Designing an antibody against Spi-C

The target is the transcription factor Spi-C: LPSSFPMTGKKIRLFQFLFEMLEDPRMASFISWVKPSAGIFQFSAQNKDELARIWGQFKGNKKVMTYQKLSRALRTYSRTGEITKVKRKLTYQFSLVVLRSL

The starting antibody Fv, numbered sequentially along each chain, is: VH: EVKLVESGGGLVAPGGSLKLSCAASGFTISTYLMSWVRQTPEKRLEWVAYISGGSGETYYPDTVKGRFTISRDNAKNTLYLQMSSLKSEDTAIYYCIRIDRNDNYWGQGTTLTVSS VL: DVLMTQTPLSLPVSLGDQASISCRSSQTLKFLGGQALLEWYLQKPGQSPKLLIYRASNRASGVPDRFSGSGSGTDFTLKISRVEAEDLGVYYCFQLDILPFTFGGGTKLEIK

Predicted starting complex, target first:
């Protein structure tokens, strides 16, 4: 069962990073809103590996982050109810609590 | 022109069942986060159920868990609340809600009365 | 469950007065991006509730700037700088930080 989403500490969560990218026009070729009012967004098929690499570098990973690893993290969020997969390629939705926090 | 219209309320005996409907227009219900909130005769507001958009995951407080089920029929663009094992404390106006990032849309409500 | 306690229960005012309504949570409401997930609603007579404030201090669409929200942790306040007749009704705070989501008991804003 989902609980509150803590914002303590220095580290940014994946959903915060994705939101920052969604709101940055320079990142439009990597990720974009499908329906911002509902919190639905989509990764670029062409550039998703580059976005994953940027996330990995932002996090401070020593090994290169792949989209496959990023998608495993997204599936984990789906189990916790933070981000869910929708029936459309590369398309996801922020949960209620996450959406209202952003 | 988002519109939500609840229906199906009425008088039910304790232990009974009832299904509320919420017809949505001006938007596609399947893509939005939806909720039910009730208002008791004492004017207290209580969250009752929430359903996520695409995934359809559902959440309930313990007071109704196991007795109430939120669902939707995307073909009819309608949200439902199936209620069973009804108790007198379930008497309330039931509101259907679409939840946006920075706003909410509420229906007008439908009244359930649970009385012997 | 998180208990949301509103004070006062009834707030009589004259039109044009400033009004202040308090909401206290039984647990610290953690903020995401620096803001607690705390909302304020107004229910005018005969109407369904309407969102006024989200994330403690952000006005919903169409809400006049005489409404302001503030607070963090366990203590939250809604202020109305100059009460108008259309502001009368019952005000509710609501937290969606910790399941189950819970409302305050309400504060009735009414004319003296």
């Amino acid at each position: 069962l989902p609980s509150s989403f803590p914002m303590t500490g220095k580290k940014i969560r994946l959903f915060q990073f994705l939101f920052e990218m969604l709101e940055d026009p320079r990142m439009a070729s990597f990720i974009s809103w499908v329906k911002p009012s509902a919190g639905i967004f989509q990764f670029s098929a062409q550039n998703k590996d580059e976005l994953a690499r940027i996330w990995g570098q932002f996090k401070g990973n020593k090994k290169v982050m792949t989209y496959q690893k990023l998608s495993r993290a997204l599936r984990t969020y789906s189990r916790t109810g933070e981000i869910t997969k929708v029936k459309r390629k590369l398309t996801y939705q922020f949960s209620l609590v996450v959406l209202r926090s952003l | 022109e988002v519109k939500l219209v609840e229906s199906g309320g009425g008088l039910v005996a304790p232990g009974g069942s009832l299904k509320l409907s919420c017809a949505a227009s001006g938007f596609t219900i399947s893509t939005y986060l939806m909720s039910w909130v009730r208002q008791t005769p004492e004017k207290r507001l209580e969250w009752v159920a929430y359903i996520s958009g695409g995934s359809g995951e559902t959440y309930y407080p313990d007071t109704v868990k196991g007795r109430f089920t939120i669902s939707r029929d995307n073909a009819k663009n309608t949200l439902y609340l199936q209620m069973s094992s009804l108790k007198s404390e379930d008497t309330a106006i039931y509101y259907c809600i679409r939840i946006d990032r920075n706003d909410n849309y509420w229906g007008q409500g439908t009244t359930l009365t649970v009385s012997s | 469950d998180v208990l949301m306690t509103q004070t006062p229960l009834s707030l009589p005012v004259s039109l044009g007065d400033q009004a202040s309504i308090s909401c206290r949570s039984s647990q610290t409401l953690k903020f995401l991006g620096g803001q607690a997930l705390l909302e304020w609603y107004l229910q005018k007579p005969g109407q369904s509730p309407k969102l006024l404030i989200y994330r403690a201090s952000n006005r919903a669409s169409g809400v006049p700037d005489r409404f302001s929200g503030s607070g963090s942790g366990t203590d939250f306040t809604l202020k109305i700088s100059r009460v108008e007749a259309e502001d009368l009704g019952v005000y509710y705070c609501f937290q969606l930080d910790i399941l189950p989501f819970t409302f305050g008991g309400g504060t009735k804003l009414e004319i003296k």

All structures and effects on binding described here are computer predictions, not laboratory measurements.

What happens with VH I99Y, at a CDR-H3 position that rests against target L96 and R100? The modelled interface is essentially unchanged. Tyrosine keeps L96 and loses R100, while the VH R101 backbone gains a hydrogen bond to R100 and VL L32 reaches target R13. These shifts may cancel out. The starting design remains the incumbent, the best so far.

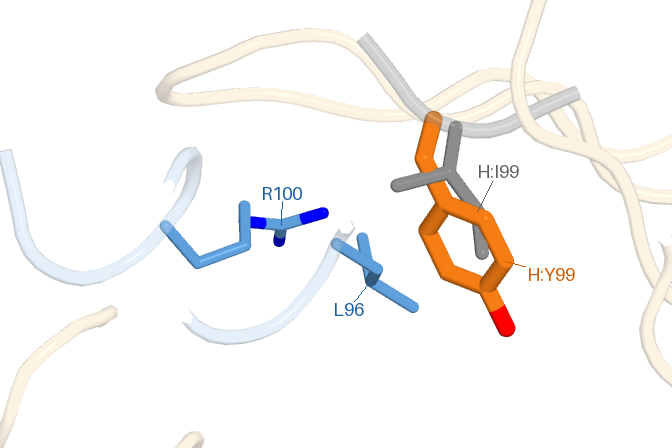
VH I99Y is shown near target L96 and R100, with the old side chain gray, the new one orange and target residues blue. These views use one predicted model apiece and draw its polar contacts as dashes; a bond that most other predictions lack is treated as absent in the text.

How does VH T31D fare? This CDR-H1 threonine hydrogen-bonds to target K35, touches I40 and bonds through its backbone to Q93. The modelled interface improves, and the replacement is kept. Aspartate retains all three partners and forms a salt bridge with K35. Pairing a negative charge with that lysine probably explains the gain.

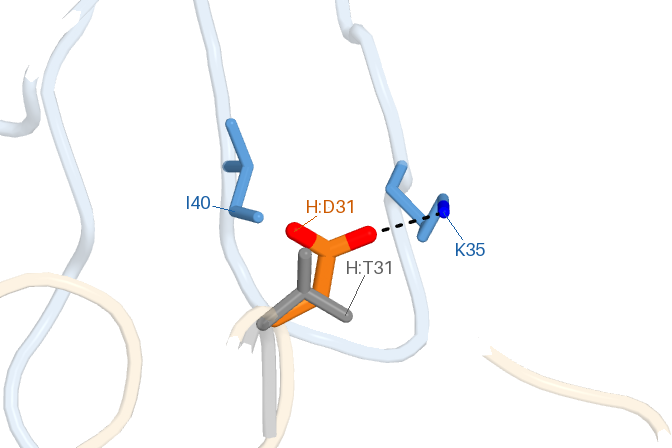
VH T31D is shown with target K35 and I40.

What about VH I99L/R101Q with VL L37G/F101P? VH I99 touches target L96, and VH R101 meets F19, S37, L99 and L102. VL L37 lies against target V97 and S101, and VL F101 against L96 and V97. The modelled interface deteriorates sharply, so the incumbent stays. The antibody can no longer be placed reliably. Glycine and proline plausibly strip cover from the target's hydrophobic helix surface, but no single replacement can be blamed.

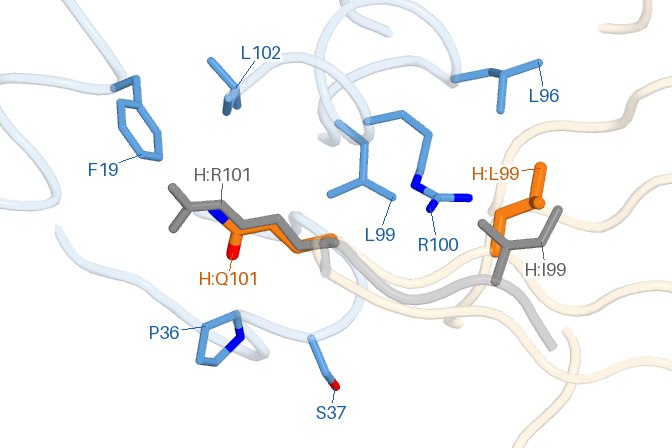
VH R101Q and I99L are shown with target F19, S37, L96, L99 and R100.

The next round combines VH Y50G/S55N with VL L37Q: what follows? In CDR-H2, Y50 touches target L96 and S55 touches T84, while VL L37 covers V97 and S101. A steep deterioration of the modelled interface rules out this set. No dependable binding arrangement emerges. Removing a ring and making a leucine polar may leave target L96 and V97 poorly covered.

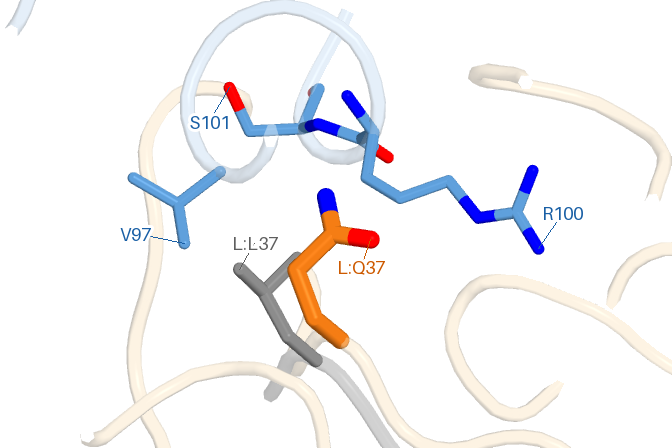
VL L37Q, laid onto the earlier design's pose, is shown with target V97, R100 and S101.

Where do VH S52Q/G54H and VL F31Y lead? VH S52 has no stable partner, the VH G54 backbone bonds to target Q93, and VL F31 lies on V97, V98 and S101. Together they improve the modelled interface and give a new incumbent. Glutamine reaches target S95, histidine adds V86 while keeping the backbone bond, and tyrosine exchanges V98 for F15. VH R101 also gains a salt bridge with target E23 but loses its bond to L102. The wider reach of CDR-H2 may help, though the replacements are not tested separately.

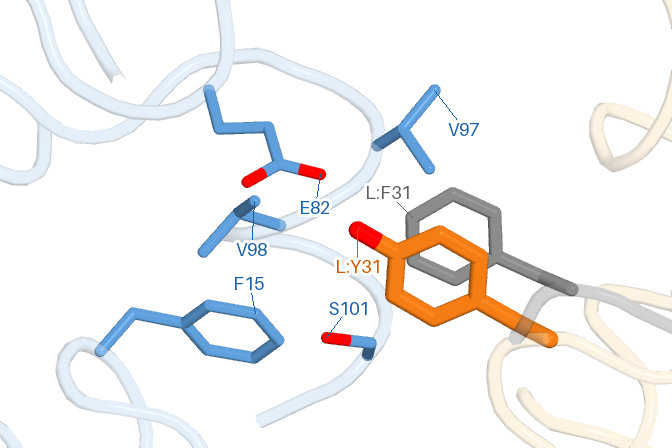
VL F31Y is shown with target F15, V97, V98 and S101.

What do VL G33S/L37E/R55G do? G33 has no regular contact, while L37 and CDR-L2's R55 both press on target R100 and S101, with R55 also bonding to the R100 backbone. The modelled interface deteriorates heavily, and the set is dropped. Serine and glutamate only graze the target, and glycine loses the arginine's contacts. Glutamate forms no salt bridge despite the nearby R100, suggesting that close packing matters more here than an added charge.

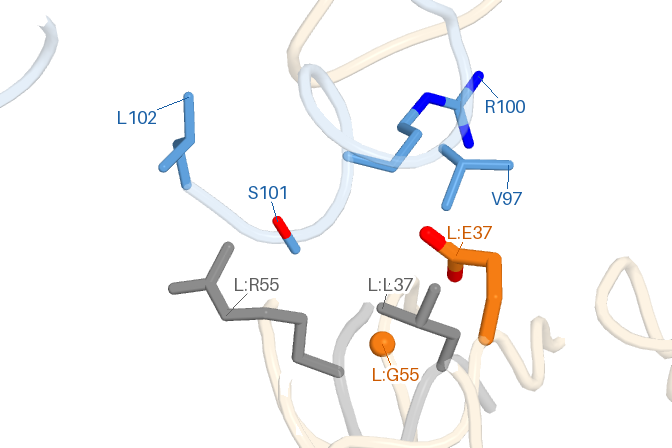
VL L37E and R55G are shown with target V97, R100, S101 and L102.

How does the pair VH E57S/I99L compare? E57 makes no lasting contact, and I99 touches target L96. Here the modelled interface deteriorates, leaving the incumbent in place. Serine also stays clear of the target and leucine still touches L96, so the contacts do not explain the result.

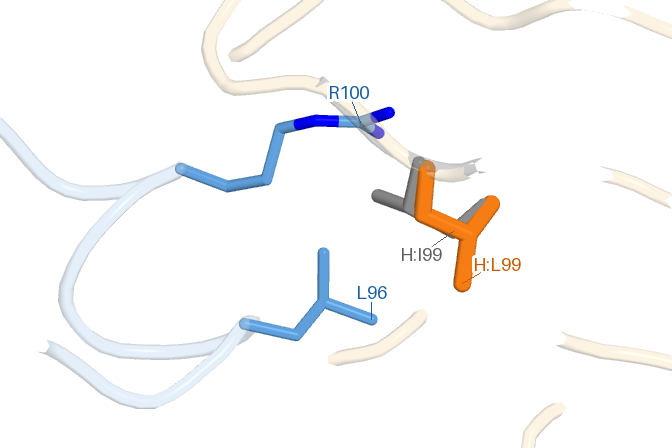
VH I99L is shown with target L96 and R100.

What comes of VH D31E/Y50W with VL L32F? VH D31 pairs with target K35 and touches I40, VH Y50 meets L96, and VL L32 meets F15. The result is a deterioration of the modelled interface, and none is kept. Glutamate preserves the salt bridge but leaves I40, which VH H54 picks up. Tryptophan loses L96, and phenylalanine moves to target K10, K11 and Q16. The larger side chains may fit the original hydrophobic contacts less well.

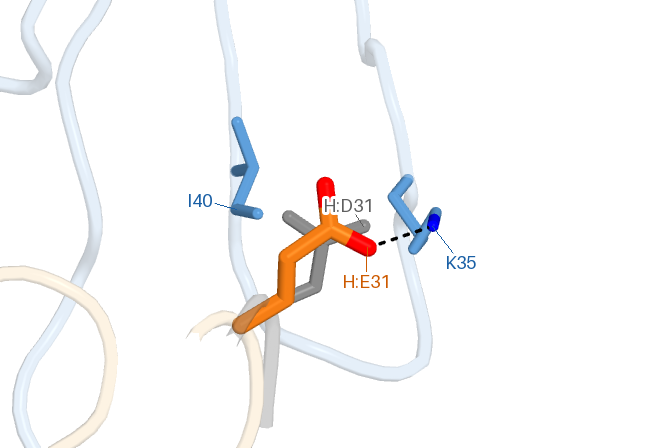
VH D31E is shown with target K35 and I40.

And VH D31Q/H54G with VL L32E/L96W? VH D31 holds the bridge to target K35, VH H54 touches V86, VL L32 touches F15, and VL L96 lies against target L96 and R100. The modelled interface deteriorates greatly, so the incumbent stands. Glutamine cannot form the bridge, glycine gives up V86, and tryptophan loses R100, as does VH N104. Glutamate trades F15 for a salt bridge with target R13, which apparently cannot offset the combined losses.

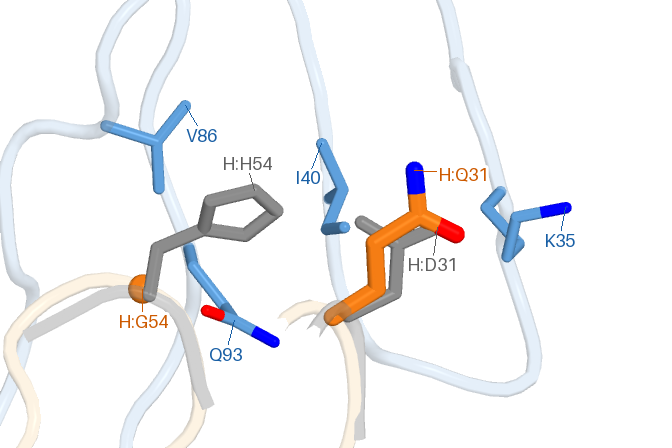
VH D31Q and H54G are shown with target K35, I40, V86 and Q93.

What is the effect of VH Y32N/I99V/D100S with VL L37F? VH Y32 lies along target K35, S37 and A38, hydrogen-bonding to S37. VH I99 touches L96, VH D100 meets S37 and R100, and VL L37 meets R100 and S101. The modelled interface deteriorates severely, and the set is discarded. The prediction settles on no trustworthy arrangement. Smaller VH side chains could leave gaps while phenylalanine crowds the VL side, but this is conjecture.

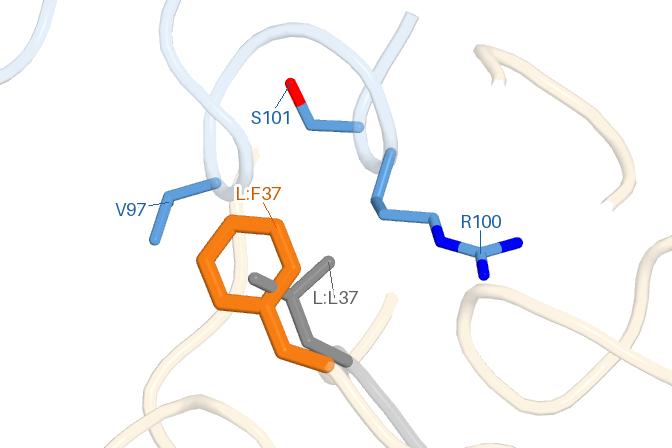
VL L37F is shown with target V97, R100 and S101.

How do VH I99L/N104D and VL G33N/F101W fare together? VH I99 and VL F101 touch target L96, VH N104 hydrogen-bonds to R100, and VL G33 has no steady partner. This round improves the modelled interface, and all four carry forward. Tryptophan spans target L96 and V97, leucine keeps L96, asparagine brushes Q16, and aspartate only skims R100. VL R55 and L96 lose some packing on R100. Broader hydrophobic cover may contribute. VH I99L also appears in two rejected sets, so it cannot be credited alone.

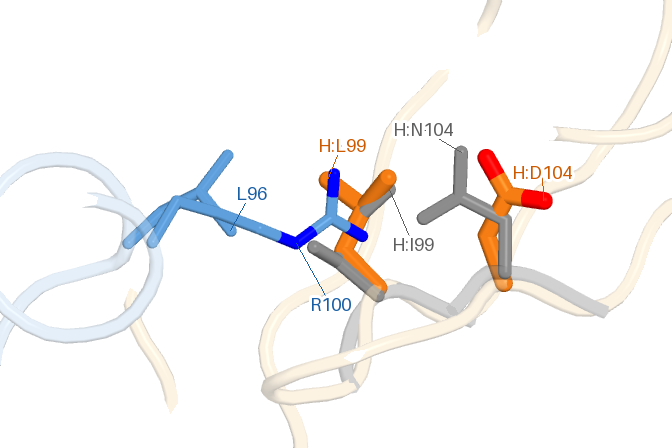
VH I99L and N104D are shown with target L96 and R100.

What happens with VH Y32W/L99I/D104L and VL L37I? VH Y32 lines target K35, S37 and A38, VH L99 touches L96, VH D104 skims R100, and VL L37 covers V97, R100 and S101. A large deterioration in the modelled interface leaves the incumbent unchanged. Tryptophan loses the hydrogen bond to S37, yet all four positions keep their neighbours. The contacts hardly account for so large a drop.

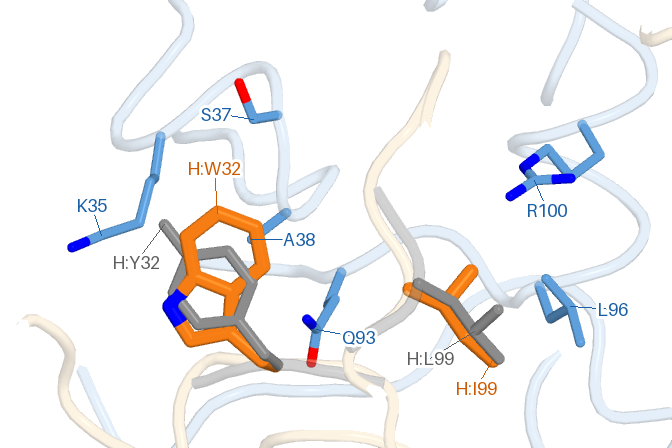
VH Y32W and L99I are shown with target K35, S37, A38, L96 and R100.

What about VH G53N/D100L? G53 lightly brushes target Q93, while D100 touches S37 and bonds through its backbone to R100. The modelled interface deteriorates substantially, and neither is retained. Both new residues keep those contacts, but VH Y32 loses its hold on target K35 and S37. The replacements may displace that ring, a cost that new hydrogen bonds from VH Y50 and R101 do not seem to repay.

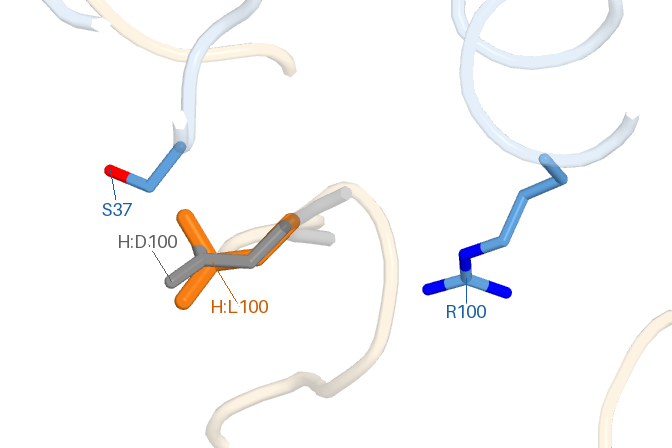
VH D100L is shown with target S37 and R100.

Where does VL Y31F/I98K lead? Y31 rests on target V97 and S101, and I98, in CDR-L3, has no consistent contact. With this pair the modelled interface improves, and it becomes the incumbent. The restored phenylalanine regains target V98, VL N33 reaches F15, and lysine stays off the target. A ring without a hydroxyl may suit these valines better, which would point to VH as the source of the earlier gain alongside VL F31Y. An indirect effect of the lysine remains possible.

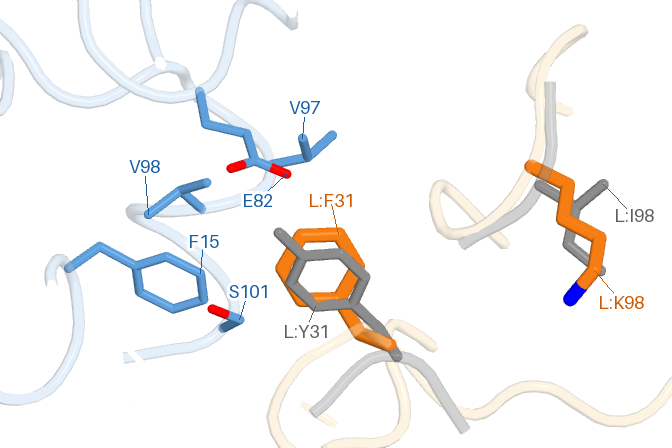
VL Y31F and I98K are shown with target F15, V97, V98 and S101 nearby.

How does VH Y32F/D100E/R101H compare? Y32 lines target K35, S37 and A38, the D100 backbone bonds to R100, and R101 touches F19, S37 and L99 while pairing with E23. The modelled interface holds about level, so the incumbent stays. Phenylalanine keeps the packing without the S37 hydrogen bond, and glutamate touches S37. Histidine loses the salt bridge but bonds to the backbone of target L99 and L102, perhaps compensating.

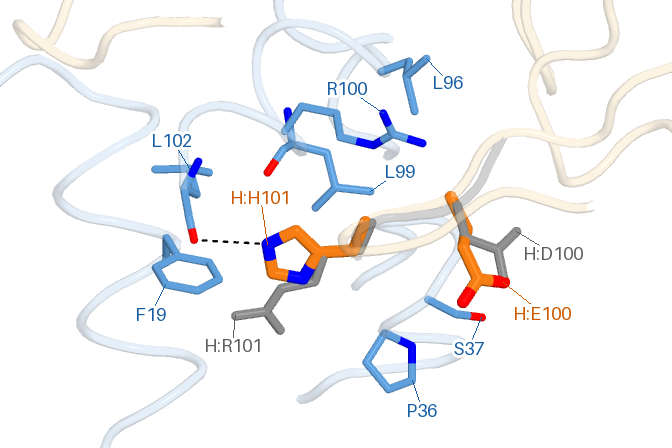
VH R101H and D100E are shown with target F19, S37, L99, R100 and L102.

The best design carries VH T31D/S52Q/G54H/I99L/N104D and VL G33N/I98K/F101W. Its modelled interface is confidently predicted and greatly improved over the start: VH: EVKLVESGGGLVAPGGSLKLSCAASGFTISDYLMSWVRQTPEKRLEWVAYIQGHSGETYYPDTVKGRFTISRDNAKNTLYLQMSSLKSEDTAIYYCIRLDRNDDYWGQGTTLTVSS VL: DVLMTQTPLSLPVSLGDQASISCRSSQTLKFLNGQALLEWYLQKPGQSPKLLIYRASNRASGVPDRFSGSGSGTDFTLKISRVEAEDLGVYYCFQLDKLPWTFGGGTKLEIK

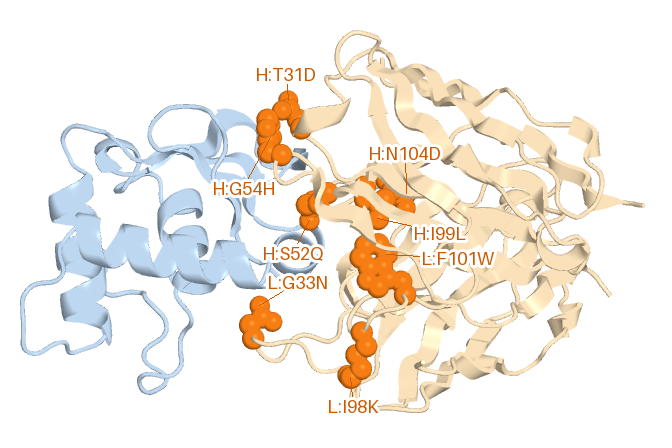
The final complex has the target in pale blue, the binder in pale orange and side chains that differ from the start as orange spheres.

The predictions favor hydrophobic cover over target L96, V97 and V98, supplied by VH L33 and L99 and VL F31, L37, L96 and W101. Target R100 is held by a salt bridge from VL E39 and by hydrogen bonds involving VL R55 and the CDR-H3 backbone. Target K35 favors aspartate at VH 31, the only gain traced to a single replacement. Beside it, tyrosine or phenylalanine at VH 32 suits target S37 and A38. Arginine or histidine at VH 101 covers target F19 and L99, and longer side chains at VH 52 and 54 reach S95 and V86.

The predictions argue against swapping contacting side chains for glycine, displacing the VH 32 ring, or trading packing for a charge. They also favor leaving VL L37 alone: every set that replaces it deteriorates sharply, although each includes other changes.